Mutational analysis of a nanobody designed against a DUF5615 family PIN-like protein

The site addressed here, on a DUF5615 family PIN-like protein from Saprospirales, places exposed aliphatic side chains among acidic ones. A binder must cover the nonpolar surface without stripping water from carboxylates that then find no partner.

Target sequence: MLRFKLDENFSPSLTLKFKKRGFDAESVLDEKLSGSPDEDIFNICKLENRCLITLDLDFSNIIRFPADQTNGIIVVRPNRPANFEVMQTMTNLLLDQLSKNDPKGCLWILEPHQLRIRKPETE

Starting nanobody (VHH) sequence: QVQLVESGGGLVQAGGSLRLSCAASGSISSIGLAGWYRQAPGKQREVVATSINPDKSLYADSVKGRFTISRDNDKNTVDLQMNNLKPEDTADYYCRAALVFSESYSEVYWGQGTQVTVSS

Predicted starting complex, target first:
């Protein structure tokens, strides 16, 4: 079962969409983690073995937030103001991609018309 | 002046136990999110345990069942009980905590570290 942590930009109804698709999803709102430093959110997701889903592009910095040490980081980029309809659309796109691909160890950048995936480097 | 002060490190044989303590010195209202980290020689610092609040704690897989993080909000301390220690637990251990001064002001602090050495 894929497990996720959604940032505060994902409403409870959007978190419920993940659960209805069979995912184990939690929100930072449910744990009163809003306002925590990004480093703490990253480490909590790592300890919980949850893929982070966020609108905050700071999490795409692979030096600060190495996704290859985690169950994945997904940065959702609507590229326009994130109203309710936009967030519904982006959430549906993400759920469709998650039915096809496992984000573990990867950084995903999801935009309305493309998904970019940075996979872990092997040595 | 406000700081975090770790204590309790030392040399212990494999299978033994240590209790690390992290105390906030100075005048603070409370401790928020707090955790213990470790850094072995030549390795990156890694998170070991986090106390999100008094009722929820998280642990790295490598220490689950052996380490317990706890806090005492009256004393403003965050402790790490380490049982069944192994040589691979050898590291410098650091406390990190959000220290709350008021409803609208908190800051994150690191301690100076305490060394734990586990001999075989």
């Amino acid at each position: 079962m894929l497990r996720f942590k959604l940032d505060e930009n994902f409403s409870p109804s959007l978190t419920l969409k993940f659960k209805k698709r069979g995912f184990d999803a939690e929100s930072v709102l449910d744990e009163k983690l809003s306002g925590s430093p990004d480093e703490d959110i990253f480490n909590i997701c790592k300890l919980e073995n949850r893929c982070l889903i966020t609108l905050d592009l700071d999490f795409s910095n692979i030096i600060r937030f190495p996704a290859d040490q985690t169950n994945g980081i997904i940065v959702v980029r609507p590229n326009r103001p994130a109203n309710f309809e936009v967030m519904q659309t982006m959430t549906n796109l993400l759920l469709d991609q998650l039915s096809k691909n496992d984000p573990k160890g990867c950084l995903w950048i999801l935009e309305p018309h493309q998904l970019r995936i940075r996979k872990p480097e092997t040595e | 002046q406000v700081q975090l002060v770790e204590s309790g490190g030392g040399l212990v044989q494999a299978g033994g136990s240590l209790r690390l303590s992290c105390a906030a010195s100075g005048s603070i209202s409370s401790i928020g999110l707090a955790g213990w980290y470790r850094q072995a020689p030549g390795k990156q610092r890694e998170v070991v345990a986090t106390s999100i609040n008094p009722d929820k704690s998280l642990y790295a897989d490598s220490v689950k069942g052996r380490f317990t993080i706890s806090r005492d909000n009256d004393k403003n301390t965050v402790d790490l009980q380490m049982n069944n220690l192994k040589p691979e637990d050898t590291a410098d251990y650091y406390c990190r905590a959000a220290l709350v001064f008021s409803e609208s002001y908190s800051e994150v602090y690191w301690g100076q570290g305490t060394q734990v050495t586990v001999s075989s």

All structures are predicted, and each effect comes from comparing modelled interfaces, not from measurement. Residues are numbered sequentially along each chain, without an antibody numbering scheme.

At the start, binder L33, V47, I52 and L58 lie along a target helix bearing D40, N43, I44, L47 and E48. Binder R96 forms a salt bridge with target D40, while binder K56 pairs with target E26, E31 and E48. Each variant is made from, and compared with, the working design, meaning the best one so far.

Variant 1. L58P in CDR2 and V108Y in CDR3 are together predicted to boost binding. Proline keeps leucine's contacts with target L47 and E48 but gives up I44. Where valine only grazes target P37, tyrosine rests against P37 and D40, and binder D61 gains a hydrogen bond to target N49. Neither mutation can be credited alone, and both enter the working design.

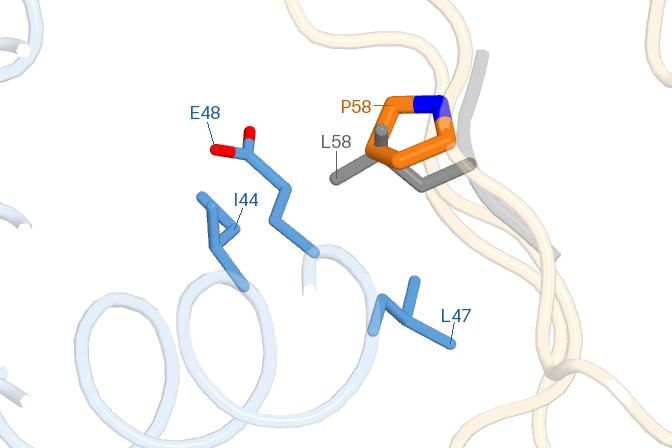
L58P is shown with target I44, L47 and E48, with the old side chain in gray, the new one in orange and target residues in blue. These views use one predicted model apiece and draw its polar contacts as dashes; a bond that most other predictions lack is treated as absent in the text.

Variant 2. I52L in CDR2 is predicted to diminish binding sharply. Isoleucine contacts target L33 and I44, whereas the leucine variant cannot be placed reliably on the target. Because size and hydrophobicity are conserved, the position of the side-chain branch probably matters. I52 is retained.

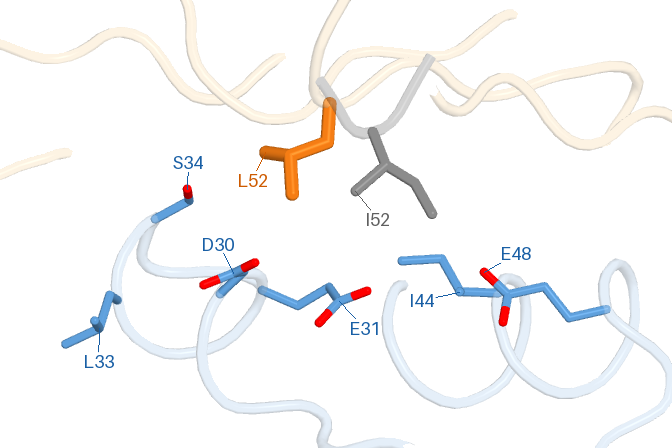
I52L is shown among target residues including E31, L33, I44 and E48.

Variant 3. Combining L33H in CDR1 with Y59F in CDR2 is predicted to diminish binding greatly. Beforehand, binder L33 lies against target D40 and I44, and binder Y59 only brushes target L47. No dependable complex emerges afterward. The more polar histidine is the likelier cause, given that position's closer contact, but this pair does not separate the effects. Neither is kept.

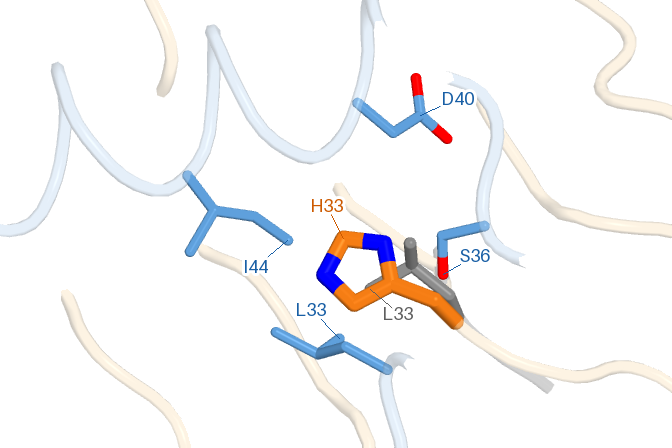
Binder mutation L33H is shown with target L33, S36, D40 and I44.

Variant 4. On its own, L33S is predicted to diminish binding severely and is discarded. Leucine's packing against target D40 and I44 gives way to an uncertain binding mode. A small polar side chain may be a poor substitute for nonpolar cover beside I44.

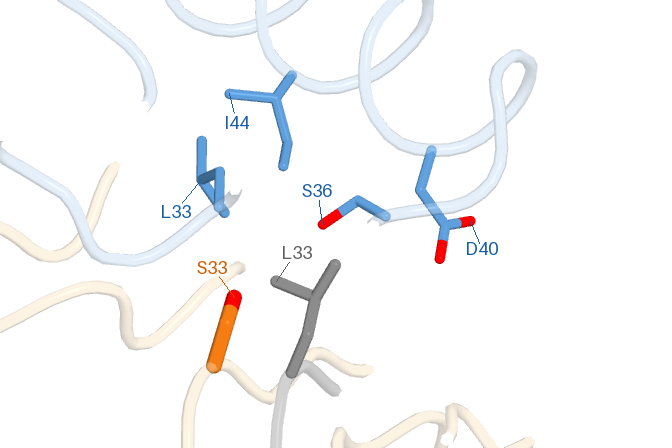
Binder mutation L33S appears beside target L33, S36, D40 and I44.

Variant 5. The CDR3 mutation R96N is predicted to diminish binding by a wide margin. Asparagine, shorter and neutral, cannot reproduce arginine's salt bridge to target D40, and the variant has no trustworthy docked position. Charge, reach or both appear necessary, so R96 stays.

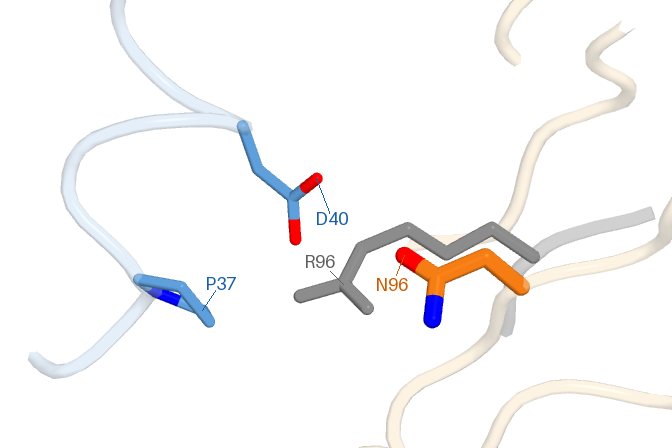
R96N is shown with target P37 and D40.

Variant 6. With R96A, binding is predicted to diminish steeply. Alanine offers target D40 no partner, and the geometry of the complex is again unresolved. That an amide and a methyl group both fail points to loss of the arginine as the shared cause. The mutation is dropped.

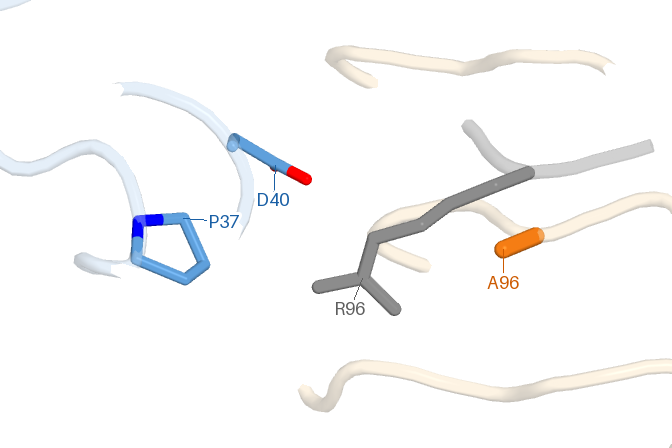
R96A appears beside target P37 and D40.

Variant 7. I52D is predicted to diminish binding greatly and is rejected. It puts a carboxylate where isoleucine meets target L33 and I44, near target E31 and E48. Lost nonpolar packing and charge repulsion are plausible reasons, although there is no reliable structure of this variant to confirm them.

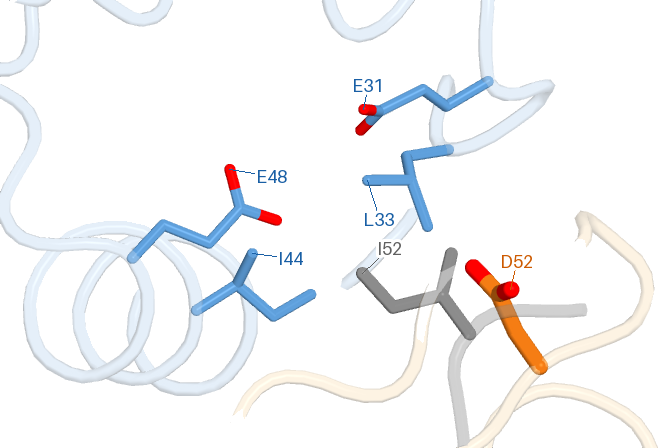
I52D is overlaid on the earlier design's pose, with target E31, L33, I44 and E48.

Variant 8. L33G together with the reversion Y108V is predicted to diminish binding sharply. Glycine removes the side chain that meets target D40 and I44, and valine replaces the ring against target P37 and D40. The nanobody's placement becomes uncertain, and the loss cannot be apportioned. Both mutations are set aside.

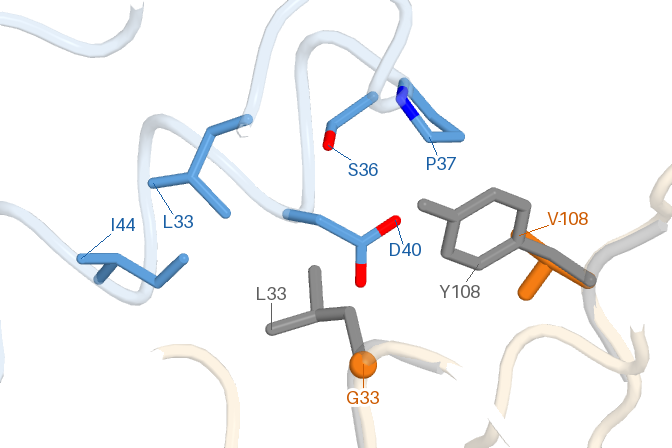
Binder mutations L33G and Y108V are overlaid on the earlier design's pose, with target L33, S36, P37, D40 and I44.

Variant 9. T50I in CDR2 is predicted to boost binding. Threonine contacts only target I44, whereas isoleucine spans N43, I44 and L47. It preserves the β-branch while replacing a hydroxyl with hydrocarbon, which probably suits this largely nonpolar helix face. The gain comes despite binder I52 leaving target L33 and binder D61 losing its hydrogen bond to target N49. I50 joins the working design.

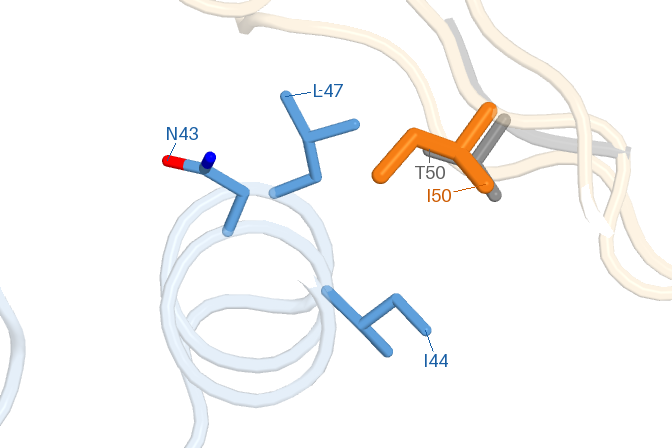
T50I is shown with target N43, I44 and L47.

Variant 10. L33V leaves predicted binding essentially unchanged. Valine gives up leucine's packing against target D40 and I44 and only skims target L33 and I44. Meanwhile, binder Y108 gains packing and a hydrogen bond with target S36, which may compensate. A smaller nonpolar residue thus seems tolerable, but it is not adopted.

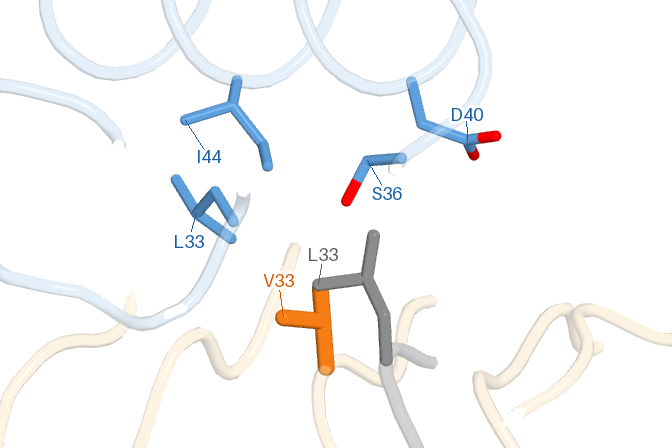
Binder mutation L33V is drawn with target L33, S36, D40 and I44.

Variant 11. Y108H is predicted to make little difference to binding. Histidine keeps tyrosine's contact with target P37 and loses that with D40. This suggests that a flat ring against the proline supplies much of what the position contributes. The working design keeps Y108.

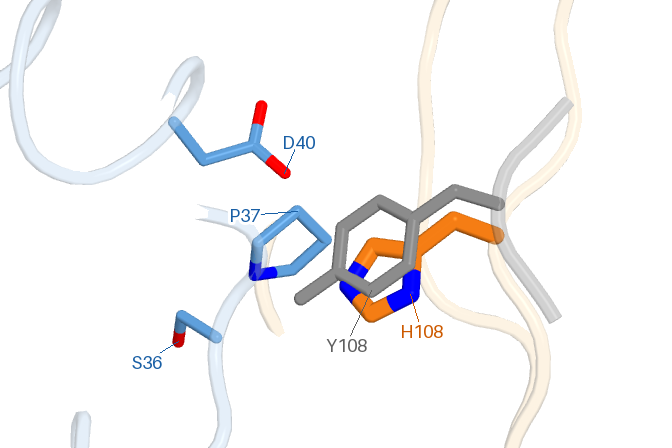
Y108H is shown with target S36, P37 and D40.

Variant 12. L33Y is predicted to boost binding and is carried forward. Tyrosine gives up target I44 but lies against target L33, S36 and D40, and donates a hydrogen bond to D40. Its ring and hydroxyl plausibly suit this boundary between nonpolar and acidic surface. Elsewhere, binder framework residue Y37 gains packing and a hydrogen bond with target N43, and binder I52 reaches target E48. Packing is lost between binder K56 and target E31, and between binder Y108 and target D40.

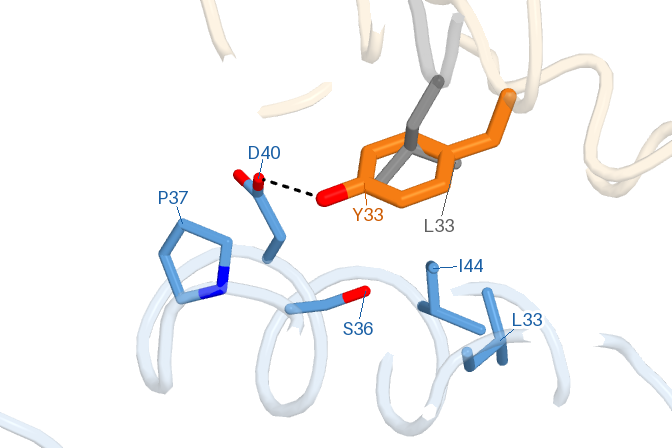
Binder mutation L33Y is shown with target L33, S36, P37, D40 and I44.

Variant 13. P58K is predicted to diminish binding severely. Lysine still contacts target L47 and E48, but brings a positive charge close to target R3. Binder Y33 also loses target L33 and S36, and binder I52 loses target I44. Repulsion, or release of proline's backbone constraint, may disturb the wider interface. P58 remains.

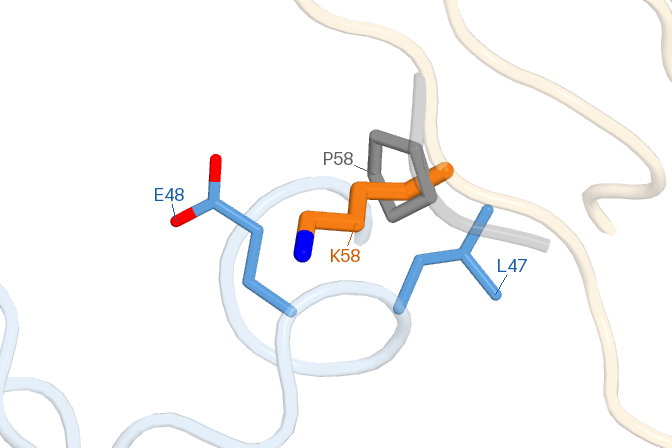
P58K is drawn with target L47 and E48.

Variant 14. With Y108D, binding is predicted to diminish greatly. Tyrosine now rests against target S36 and P37, while aspartate keeps only P37 and sits close to target D40. Repulsion between the carboxylates probably compounds the loss of the ring, and the mutation is discarded.

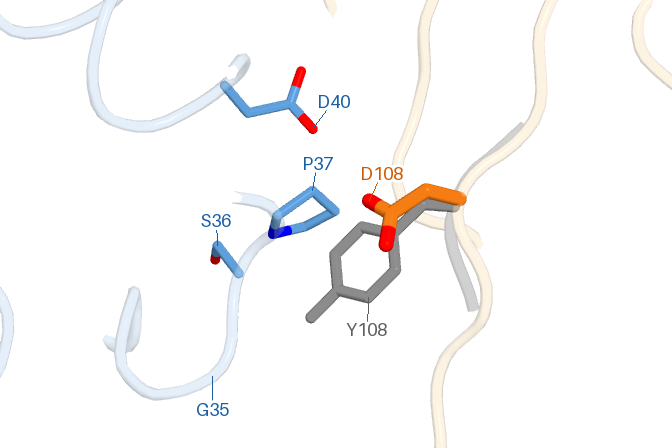
Y108D is shown with target G35, S36, P37 and D40.

Variant 15. Y108L is predicted to diminish binding, though less than aspartate does. Leucine retains target P37 but not S36. Binder Y37 loses its hydrogen bond and packing with target N43, and binder K56 its packing with target E48. Given the earlier tolerance of histidine, ring shape may matter more here than hydrophobicity. Y108 stays.

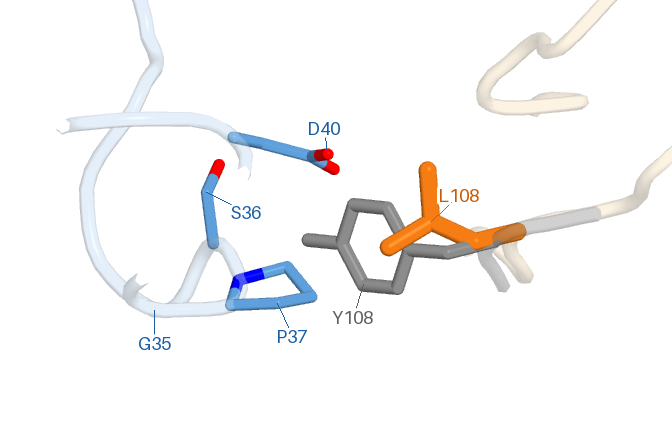
Y108L appears beside target G35, S36, P37 and D40.

Variant 16. Y33N is predicted to diminish binding steeply. Asparagine merely grazes target K32 and L33, forfeiting tyrosine's packing and its hydrogen bond to target D40, and binder I52 loses target E48. Binder Y108 gains a hydrogen bond to target S36 and contact with D40, but these evidently do not compensate. As with serine, polarity without nonpolar bulk seems unsuitable, and Y33 is retained.

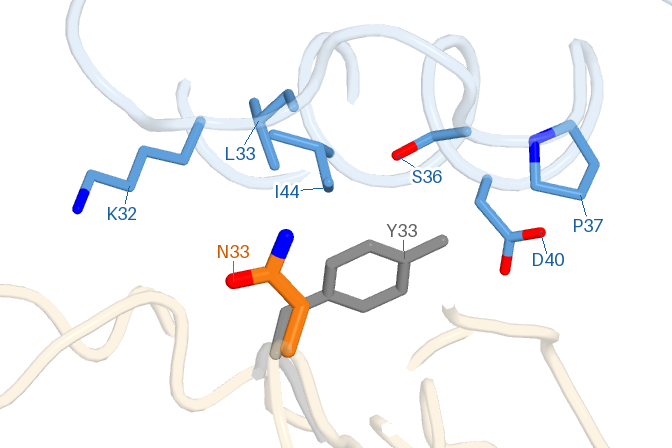
Y33N is shown with target K32, L33, S36, P37, D40 and I44.

Variant 17. K56G in CDR2, paired with Y108N, is predicted to diminish binding sharply. Glycine abolishes the salt bridges to target E26, E31 and E48, although it also removes a positive charge near target K5 and R50. Asparagine keeps target P37 but loses S36. Packing also lapses between binder Y37 and target N43, and between binder I52 and target E48. Either mutation could account for much of the effect, and neither is kept.

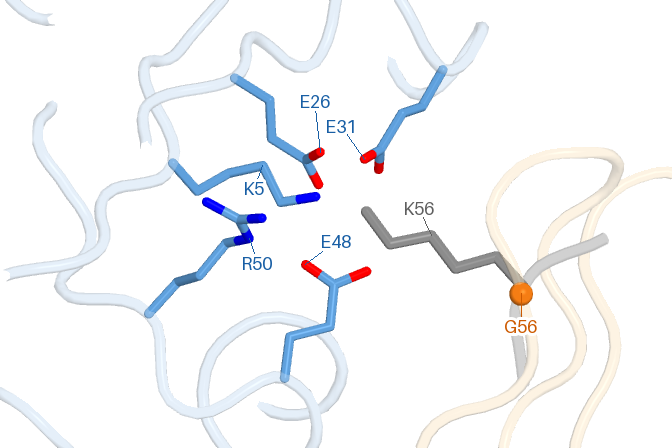
K56G is shown with target K5, E26, E31, E48 and R50.

Variant 18. Y59F alone is predicted to leave binding about the same and is not adopted. Both side chains make only glancing contact with target L47, so the hydroxyl appears dispensable. This supports L33H as the cause of the loss in variant 3, although the working design has since changed.

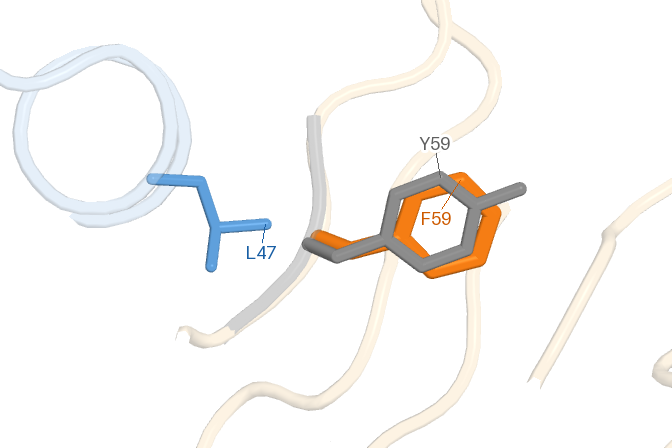
Y59F is drawn with target L47.

The best design overall is variant 12, which carries L33Y, T50I, L58P and V108Y. Its interface is modelled with confidence, and the mutations together are predicted to boost binding greatly over the start.

Final sequence: QVQLVESGGGLVQAGGSLRLSCAASGSISSIGYAGWYRQAPGKQREVVAISINPDKSPYADSVKGRFTISRDNDKNTVDLQMNNLKPEDTADYYCRAALVFSESYSEYYWGQGTQVTVSS

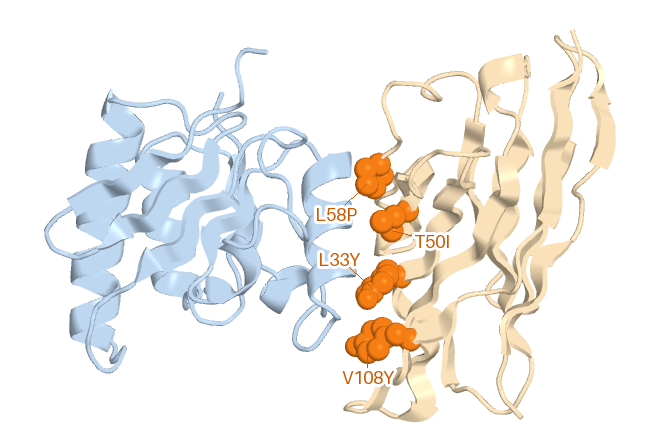
The whole final complex is shown with the target in pale blue, the binder in pale orange and side chains that differ from the start as orange spheres.

For this target, the predictions favor nonpolar cover of the helix face around N43, I44 and L47, supplied by binder V47, I50, I52 and P58. Shape appears to count, since leucine cannot replace isoleucine at binder position 52. Around this patch, they favor binder R96 against target D40 and probably binder K56 among target E26, E31 and E48, although K56 is never mutated alone. Binder position 33 does best with tyrosine, which combines packing with a hydrogen bond to target D40, and binder position 108 with an aromatic ring against target P37. The changes to avoid in the binder are small polar residues at 33, aspartate at 52 or 108, lysine at 58 and loss of the arginine at 96.